User: The target is a DUF1492 domain-containing protein from Blautia, possibly just one domain of it, and the binder is a 65-residue minibinder.

Target sequence: MQNNISIDQKKQYLKSYRSTLWNIQLLEDEIHMFQSFSNTPSYIIHPVCGTQAFTDYTSYRTQIDTQIARLQAKRLESIRYYRKILQCISTIEDPTEQTLLRLKYIHGNTLESIAETLNYSLRQIHNIHRHALEHLTIPAN

Starting binder: MRKFSKKMEEQLEKMFEVYERYEEKVDEKLFKEMEEYIKKEMKILGNKVPLYKLMEEFLKRRLGQ

Backbone model:
């Protein structure tokens, strides 16, 4: 069976962990904003809707609870992505390739920073990155 | 590259420290059971208890140490 997964698709798979972390931070910011409105029970403004006032405190509390559920679901997703990405990286035989992928896609380091850390030229790091992606096998799912 | 908030970085580090401590013993079935446990507890607790504490309690009970 021919594997038709492109380098770009492998990059997107590896980016899933840190993309989920950014969504988590955005949800935390939204929840913090909604919770700060609890000090004004007679007047509630929905941050997404701008100045539209909520006259029903129950509807406001339901929206906060919904966002909390989304946050916790995203936190669980991050654990699942972390696990899946580490499992994929672990199948690569070359330890330098493994280390590069961990530094870039788990820790968020730039290729320039990784080159400095591993004592390689930037050209060498770009080649190692491409070879790592070529060797990477991601699940078809 | 901008880092996440300090609070978020702290909780993520603790969460993955817990996971890595038990990583060898966590198969797909156990991971799904942990997710269901956490979902159930979070419905009751909301965000009052950090995720990593729920993970640690579950894994210690099921796997020991």

What is the site like?

Expert: It is a helical surface where the target's hydrophobic Leu21, Trp22, Leu76, Ile79 and Tyr82 lie among arginines, including Arg18, Arg75, Arg80 and Arg83. The binder meets it with three helices and their loops. All structures and effects here are computed, with none measured by experiment.

User: The first round changes Leu12 to Phe, where the binder's first helix rests against target Leu21. What happens?

Expert: The mutation is predicted to be harmless, and the starting design remains the current lead. Phe12 keeps that contact, suggesting room for either hydrophobic side chain. New contacts elsewhere, with target His107 and Arg75, bring no net gain.

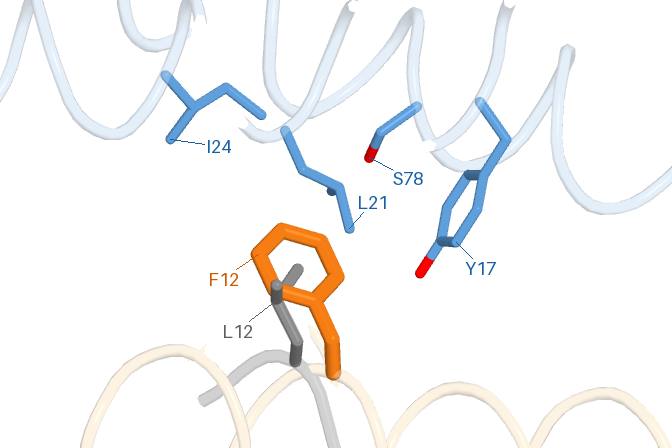
Leu12 to Phe near target Tyr17, Leu21, Ile24 and Ser78, with the old side chain gray, the new one orange and target residues blue. The close-ups each come from a single predicted structure, whose polar contacts are dashed; a bond that most other predictions lack is treated as absent in the text.

User: What about Phe4 to Met? This residue in the binder's opening loop lies against target Arg18, Leu21, Trp22 and Gln25.

Expert: The design ranks lower, so Phe4 stays. Met4 reaches only Leu21, and binder Met8 loses its hold on that same leucine. A flexible chain probably covers this broad patch less well than a ring.

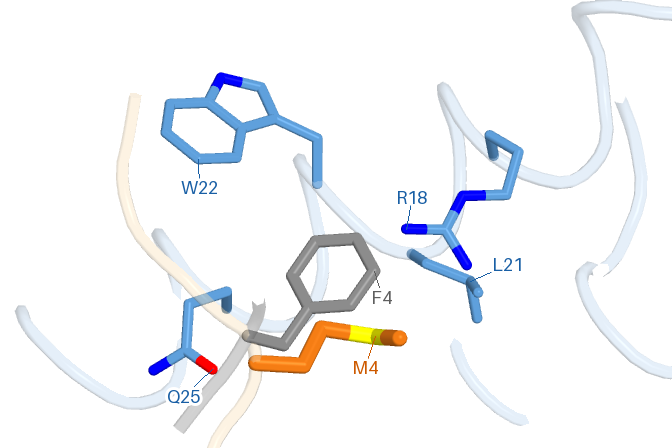
Phe4 to Met, with target Arg18, Leu21, Trp22 and Gln25.

User: Binder Tyr19, in the first helix, contacts target Tyr82 and Arg83 and hydrogen-bonds to the arginine. How does Tyr19 to Ile fare?

Expert: Its rank is essentially unchanged, and it is not adopted. Ile19 retains only Tyr82, while contacts elsewhere come and go. The tyrosine's hydrogen bond appears dispensable.

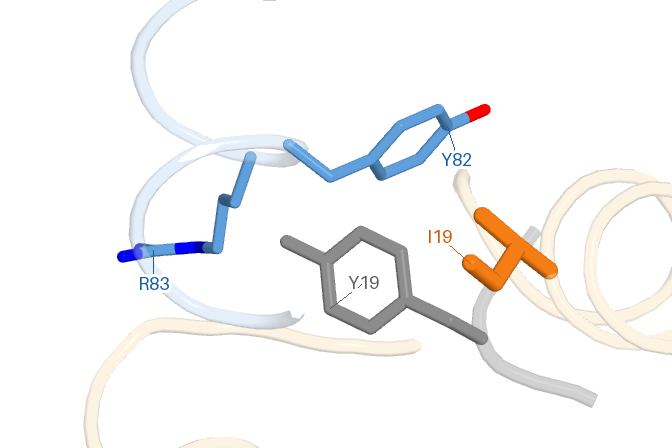
Tyr19 to Ile beside target Tyr82 and Arg83.

User: And Arg2 to Met, in the opening loop, where the arginine just grazes target Trp22?

Expert: The modelled interface holds level, and Arg2 stays. Met2 settles against the tryptophan, so the positive charge seems unnecessary here.

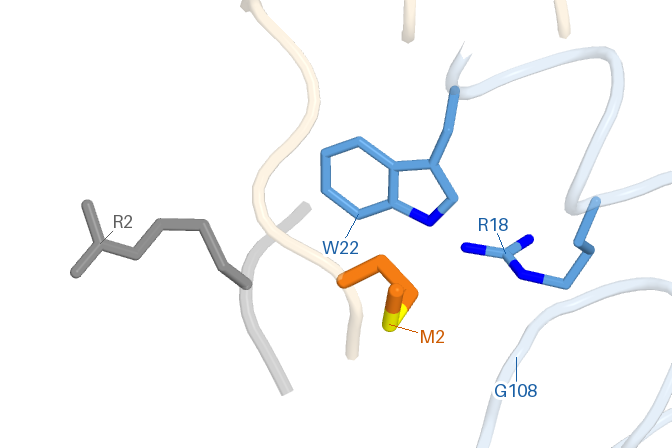
Arg2 to Met, with target Arg18, Trp22 and Gly108.

User: Next is Met55 to His. The methionine, in the binder's third helix, touches target Ile79.

Expert: This ranks far lower and is dropped. No reliable binding arrangement emerges, so there are no new contacts to read. A rigid, polar ring may be a poor substitute for methionine against a hydrophobic isoleucine.

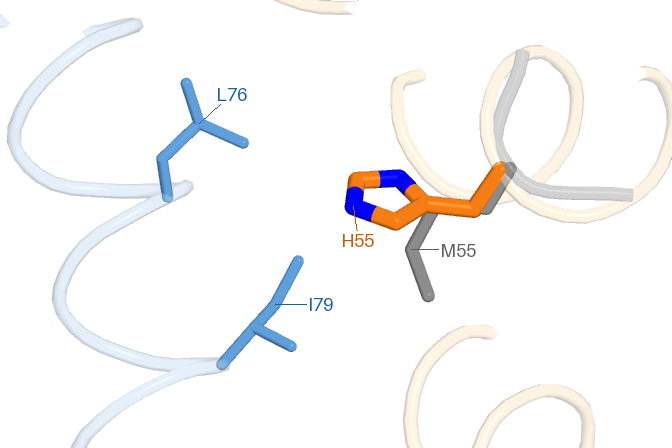
Met55 to His, laid onto the earlier pose, with target Leu76 and Ile79.

User: Binder Glu35, in the second helix, forms a salt bridge with target Arg80. What does Glu35 to Ser do?

Expert: It is predicted to be very harmful, so Glu35 stays. The binder's placement becomes uncertain. Serine lacks both the charge and the reach for that salt bridge, which likely helps anchor the helix.

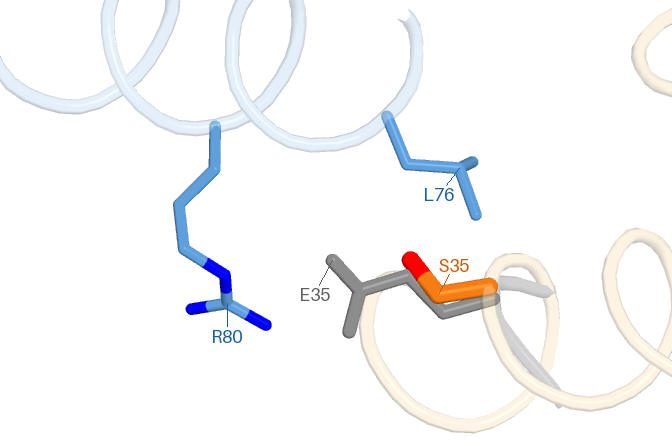
Glu35 to Ser, laid onto the earlier pose, near target Leu76 and Arg80.

User: This round combines Tyr19 to Leu with Glu24 to Ser in the first helix. Tyr19 meets target Tyr82 and Arg83, while Glu24 has no lasting target contact.

Expert: The pair ranks higher and becomes the current lead. Leu19 lies against Tyr82, and Ser24 still has no steady partner. Binder Phe16 gains target His107 and binder Met42 gains target Arg75, although the binder's Met15 and Glu20 lose contacts. Leucine suits helices and may let this one settle differently, but neither mutation can be credited alone.

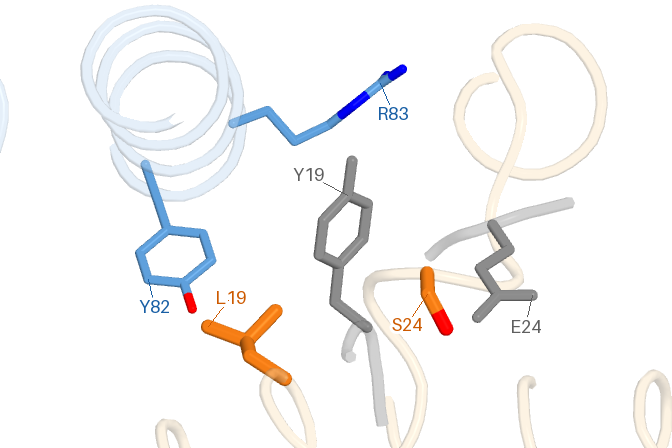
Tyr19 to Leu and Glu24 to Ser, with target Tyr82 and Arg83.

User: In the current lead, binder Arg2 rests on target Trp22. How about Arg2 to Val?

Expert: The modelled interface deteriorates sharply, and Arg2 is retained. Val2 still touches Trp22, but binder Ser5 loses a hydrogen bond to target Gln25. Since methionine was tolerated, the loop may prefer a long, flexible side chain to a short, branched one.

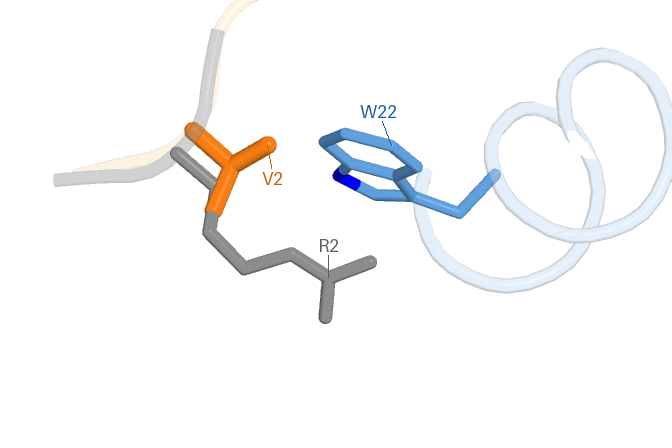
Arg2 to Val beside target Trp22.

User: Its neighbor Lys3 only brushes target Trp22 and Gln25. What follows from Lys3 to Met?

Expert: The design ranks much lower and is set aside. Met3 brushes the same residues, so the contacts do not explain the drop.

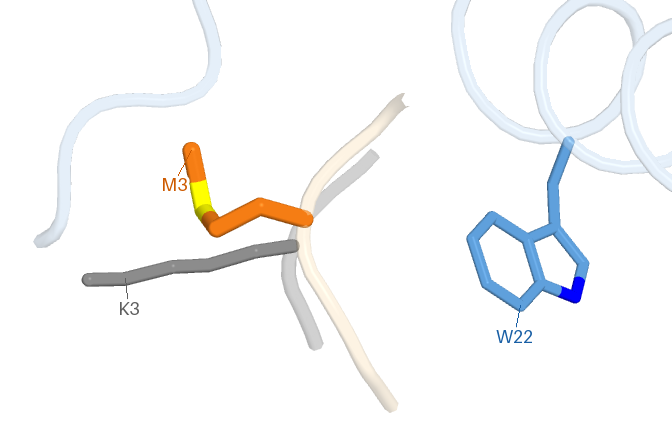
Lys3 to Met near target Trp22.

User: Now the second helix takes Glu28 to Lys and Met42 to Val. Binder Glu28 forms a salt bridge with target Arg83, and Met42 lies along target Gln72 and Arg75.

Expert: Together they are predicted to be very harmful, and neither is kept. The complex has no dependable pose. Lysine would put a positive charge beside an arginine, and valine shortens a contacting side chain, so either or both could be responsible.

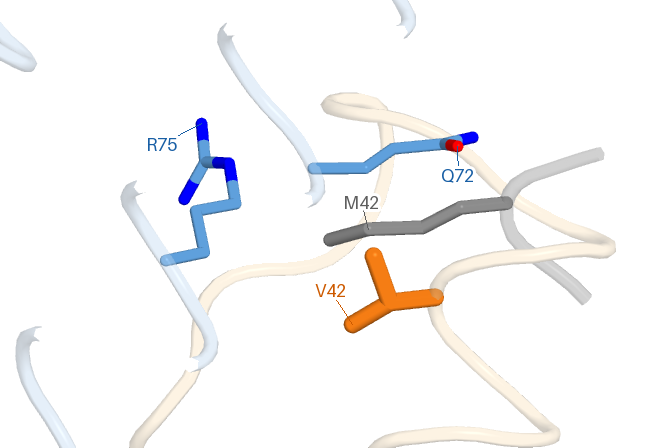
Met42 to Val, with target Gln72 and Arg75.

User: What about Gln11 to Tyr? This first-helix residue hardly reaches the target's Glu28.

Expert: The modelled interface improves, making this the current lead. Tyr11 lies against target Arg75, which binder Met42 gives up, and binder Met15 regains target Ile79. The ring probably offers more packing surface than glutamine did.

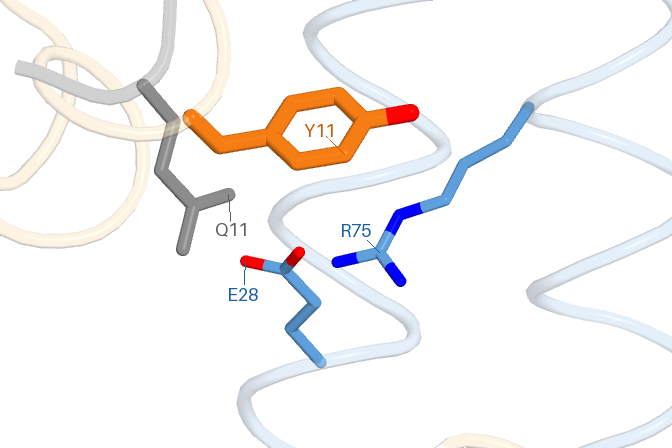
Gln11 to Tyr, with target Glu28 and Arg75.

User: In the same helix, Met8 contacts target Leu21 and Ile24. What does Met8 to Glu give?

Expert: It ranks far higher and takes over as the current lead. The pose shifts, with Glu8 against target Gln25 and binder Ser5 losing its hydrogen bonds there. Binder Glu9 gains a salt bridge with target Arg18, Tyr11 moves from target Arg75 to Leu21, and Leu12 reaches target Tyr17. Glu8 itself forms no salt bridge, so the benefit likely comes from reseating the helix.

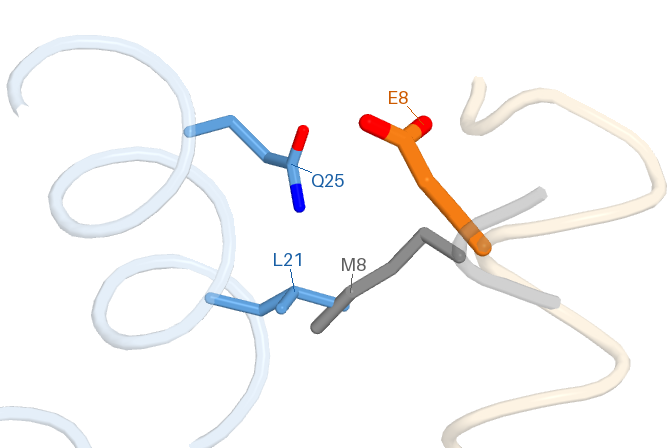
Met8 to Glu, with the old binder laid onto the new pose, near target Leu21 and Gln25.

User: The next round pairs Leu19 to Ile with Asn47 to Ser. Leu19 now touches target Tyr82 and Leu86, and Asn47, in the loop before the third helix, hydrogen-bonds to target Arg75.

Expert: The modelled interface deteriorates badly, so both are discarded. Ile19 contacts target Ile79, Tyr82 and Arg83, while Ser47 trades the hydrogen bond for contact with target Ile68. Binder Glu23 switches from target Arg102 to Arg83, and Glu20 loses its bond to target His107. Isoleucine was harmless earlier, which might implicate Ser47, but the pose has since changed and the effects cannot be separated.

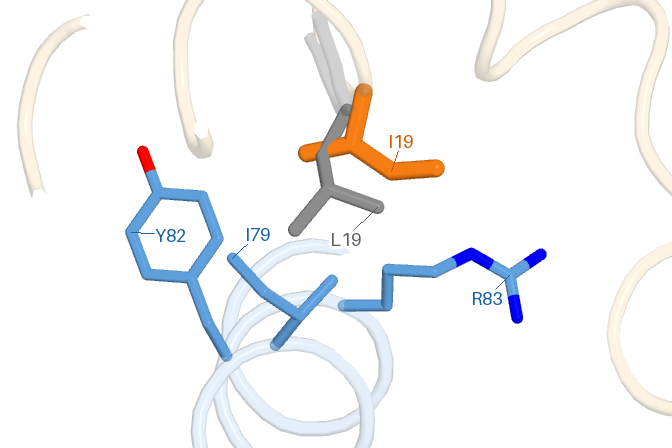
Leu19 to Ile, with the old binder laid onto the new pose, beside target Ile79, Tyr82 and Arg83.

User: Binder Met42 now sits against target Gln72 and Leu76. How does Met42 to Ser compare?

Expert: It ranks far lower, and Met42 stays. Ser42 makes a backbone hydrogen bond to Gln72 but loses the packing. Binder Ile38 also leaves target Ile79, and binder Glu28 loses its salt bridge to target Arg80. Methionine's long, nonpolar chain probably helps seat the second helix.

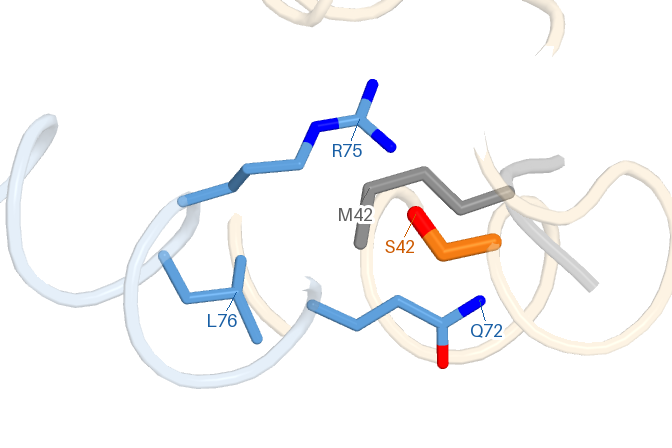
Met42 to Ser, with target Gln72, Arg75 and Leu76.

User: And Met42 to Pro, starting from those same contacts with Gln72 and Leu76?

Expert: Proline is predicted to be very harmful and is not kept. The pose shifts, Pro42 has no stable target contact, and Ile38 again loses Ile79. Like serine, it probably lacks the reach, and it may also distort the helix.

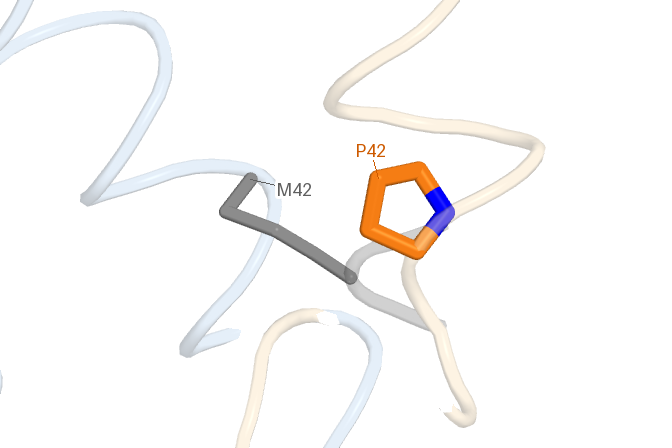
Met42 to Pro, with the old binder laid onto the new pose and no target residue close enough to draw.

User: What about Glu20 to Arg with Met55 to Asp? Binder Glu20 touches target Leu86, forms a salt bridge with Arg102 and hydrogen-bonds to His107. Met55 rests on target Ile79.

Expert: The combination ranks much lower, leaving the current lead in place. In a shifted pose, Arg20 only skims target Tyr82, Arg102, Ile106 and His107, while Asp55 forms a salt bridge with target Arg75. Binder Tyr11 and Leu12 also lose hydrophobic partners. Charge repulsion at position 20 and lost packing at 55 are both plausible causes.

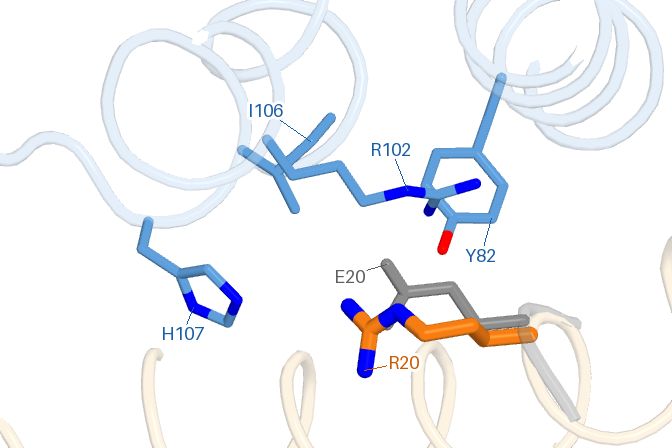
Glu20 to Arg, with the old binder laid onto the new pose, near target Tyr82, Arg102, Ile106 and His107.

User: Binder Phe4 currently covers target Arg18, Leu21 and Trp22. What does Phe4 to Leu do?

Expert: It is predicted to be harmless, though Phe4 stays. Leu4 keeps only Arg18. Methionine cost more earlier, so either leucine fits better or the shifted pose depends less on this ring.

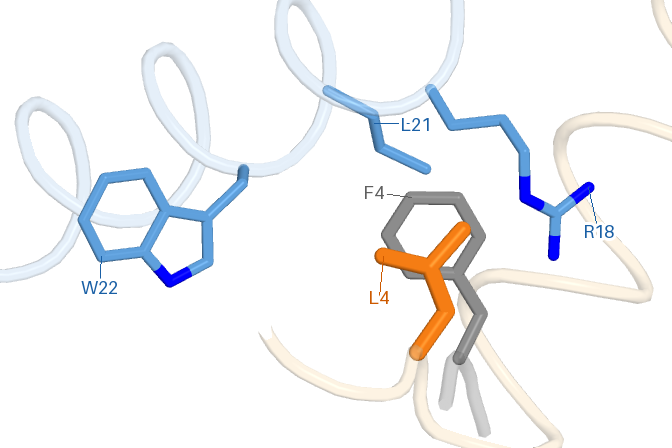
Phe4 to Leu, with target Arg18, Leu21 and Trp22.

User: And Glu35 to Pro? The binder's glutamate now touches target Leu76 as well as pairing with Arg80.

Expert: The modelled interface deteriorates severely, and the mutation is rejected. The binder takes a different pose, with Pro35 against target Glu77. As with serine, losing the salt bridge is a likely cause, perhaps compounded by a kink in the helix.

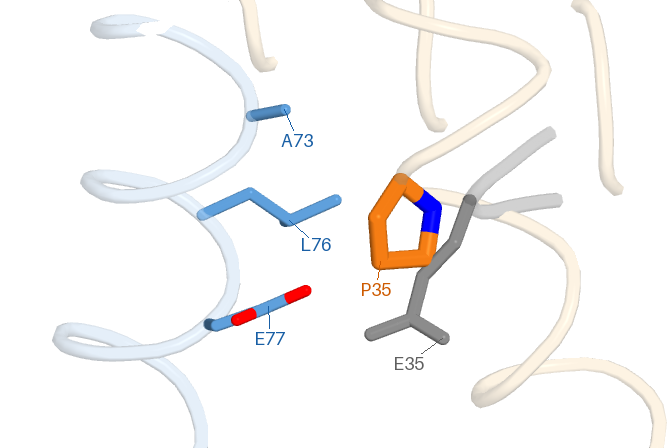
Glu35 to Pro, with the old binder laid onto the new pose, near target Ala73, Leu76 and Glu77.

User: Which design comes out best overall?

Expert: The one carrying Met8 to Glu, Gln11 to Tyr, Tyr19 to Leu and Glu24 to Ser. It ranks far higher than the start, and its interface is predicted with confidence.

Its sequence is: MRKFSKKEEEYLEKMFEVLERYESKVDEKLFKEMEEYIKKEMKILGNKVPLYKLMEEFLKRRLGQ

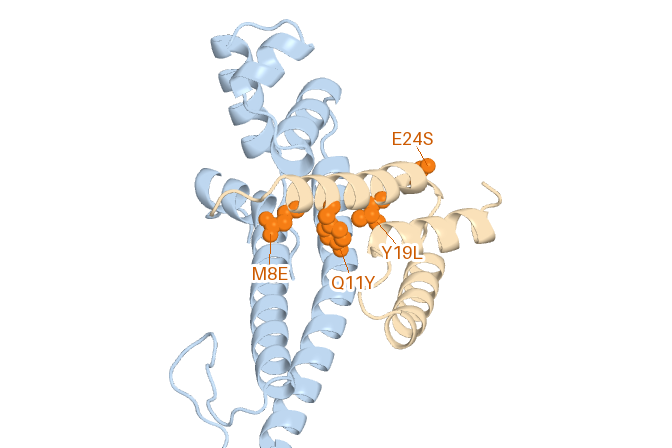
The final complex, with the target pale blue, the binder pale orange and side chains that differ from the start as orange spheres.

User: So what does this target want from a binder?

Expert: The predictions favor hydrophobic packing bordered by acidic side chains. On the binder, Tyr11, Leu12, Met15, Phe16 and Leu19 cover the target surface around Leu21, Tyr82 and Leu86, while Phe31, Ile38, Met42, Leu51 and Met55 surround target Leu76 and Ile79. Long, nonpolar methionine fares best at 42 and 55, whereas 12 also accepted an aromatic ring.

Binder glutamates at 9, 20, 23, 28 and 35 pair with the target's arginines, with the clearest evidence for Glu35. Glutamate is also favored at 8, apparently for the pose it allows.

The predictions argue against serine or proline at 35 and 42, histidine at 55, valine at 2, and methionine at 3 or, in the starting pose, at 4. Positive charges facing the arginines also look unfavorable, although those appear only in paired mutations.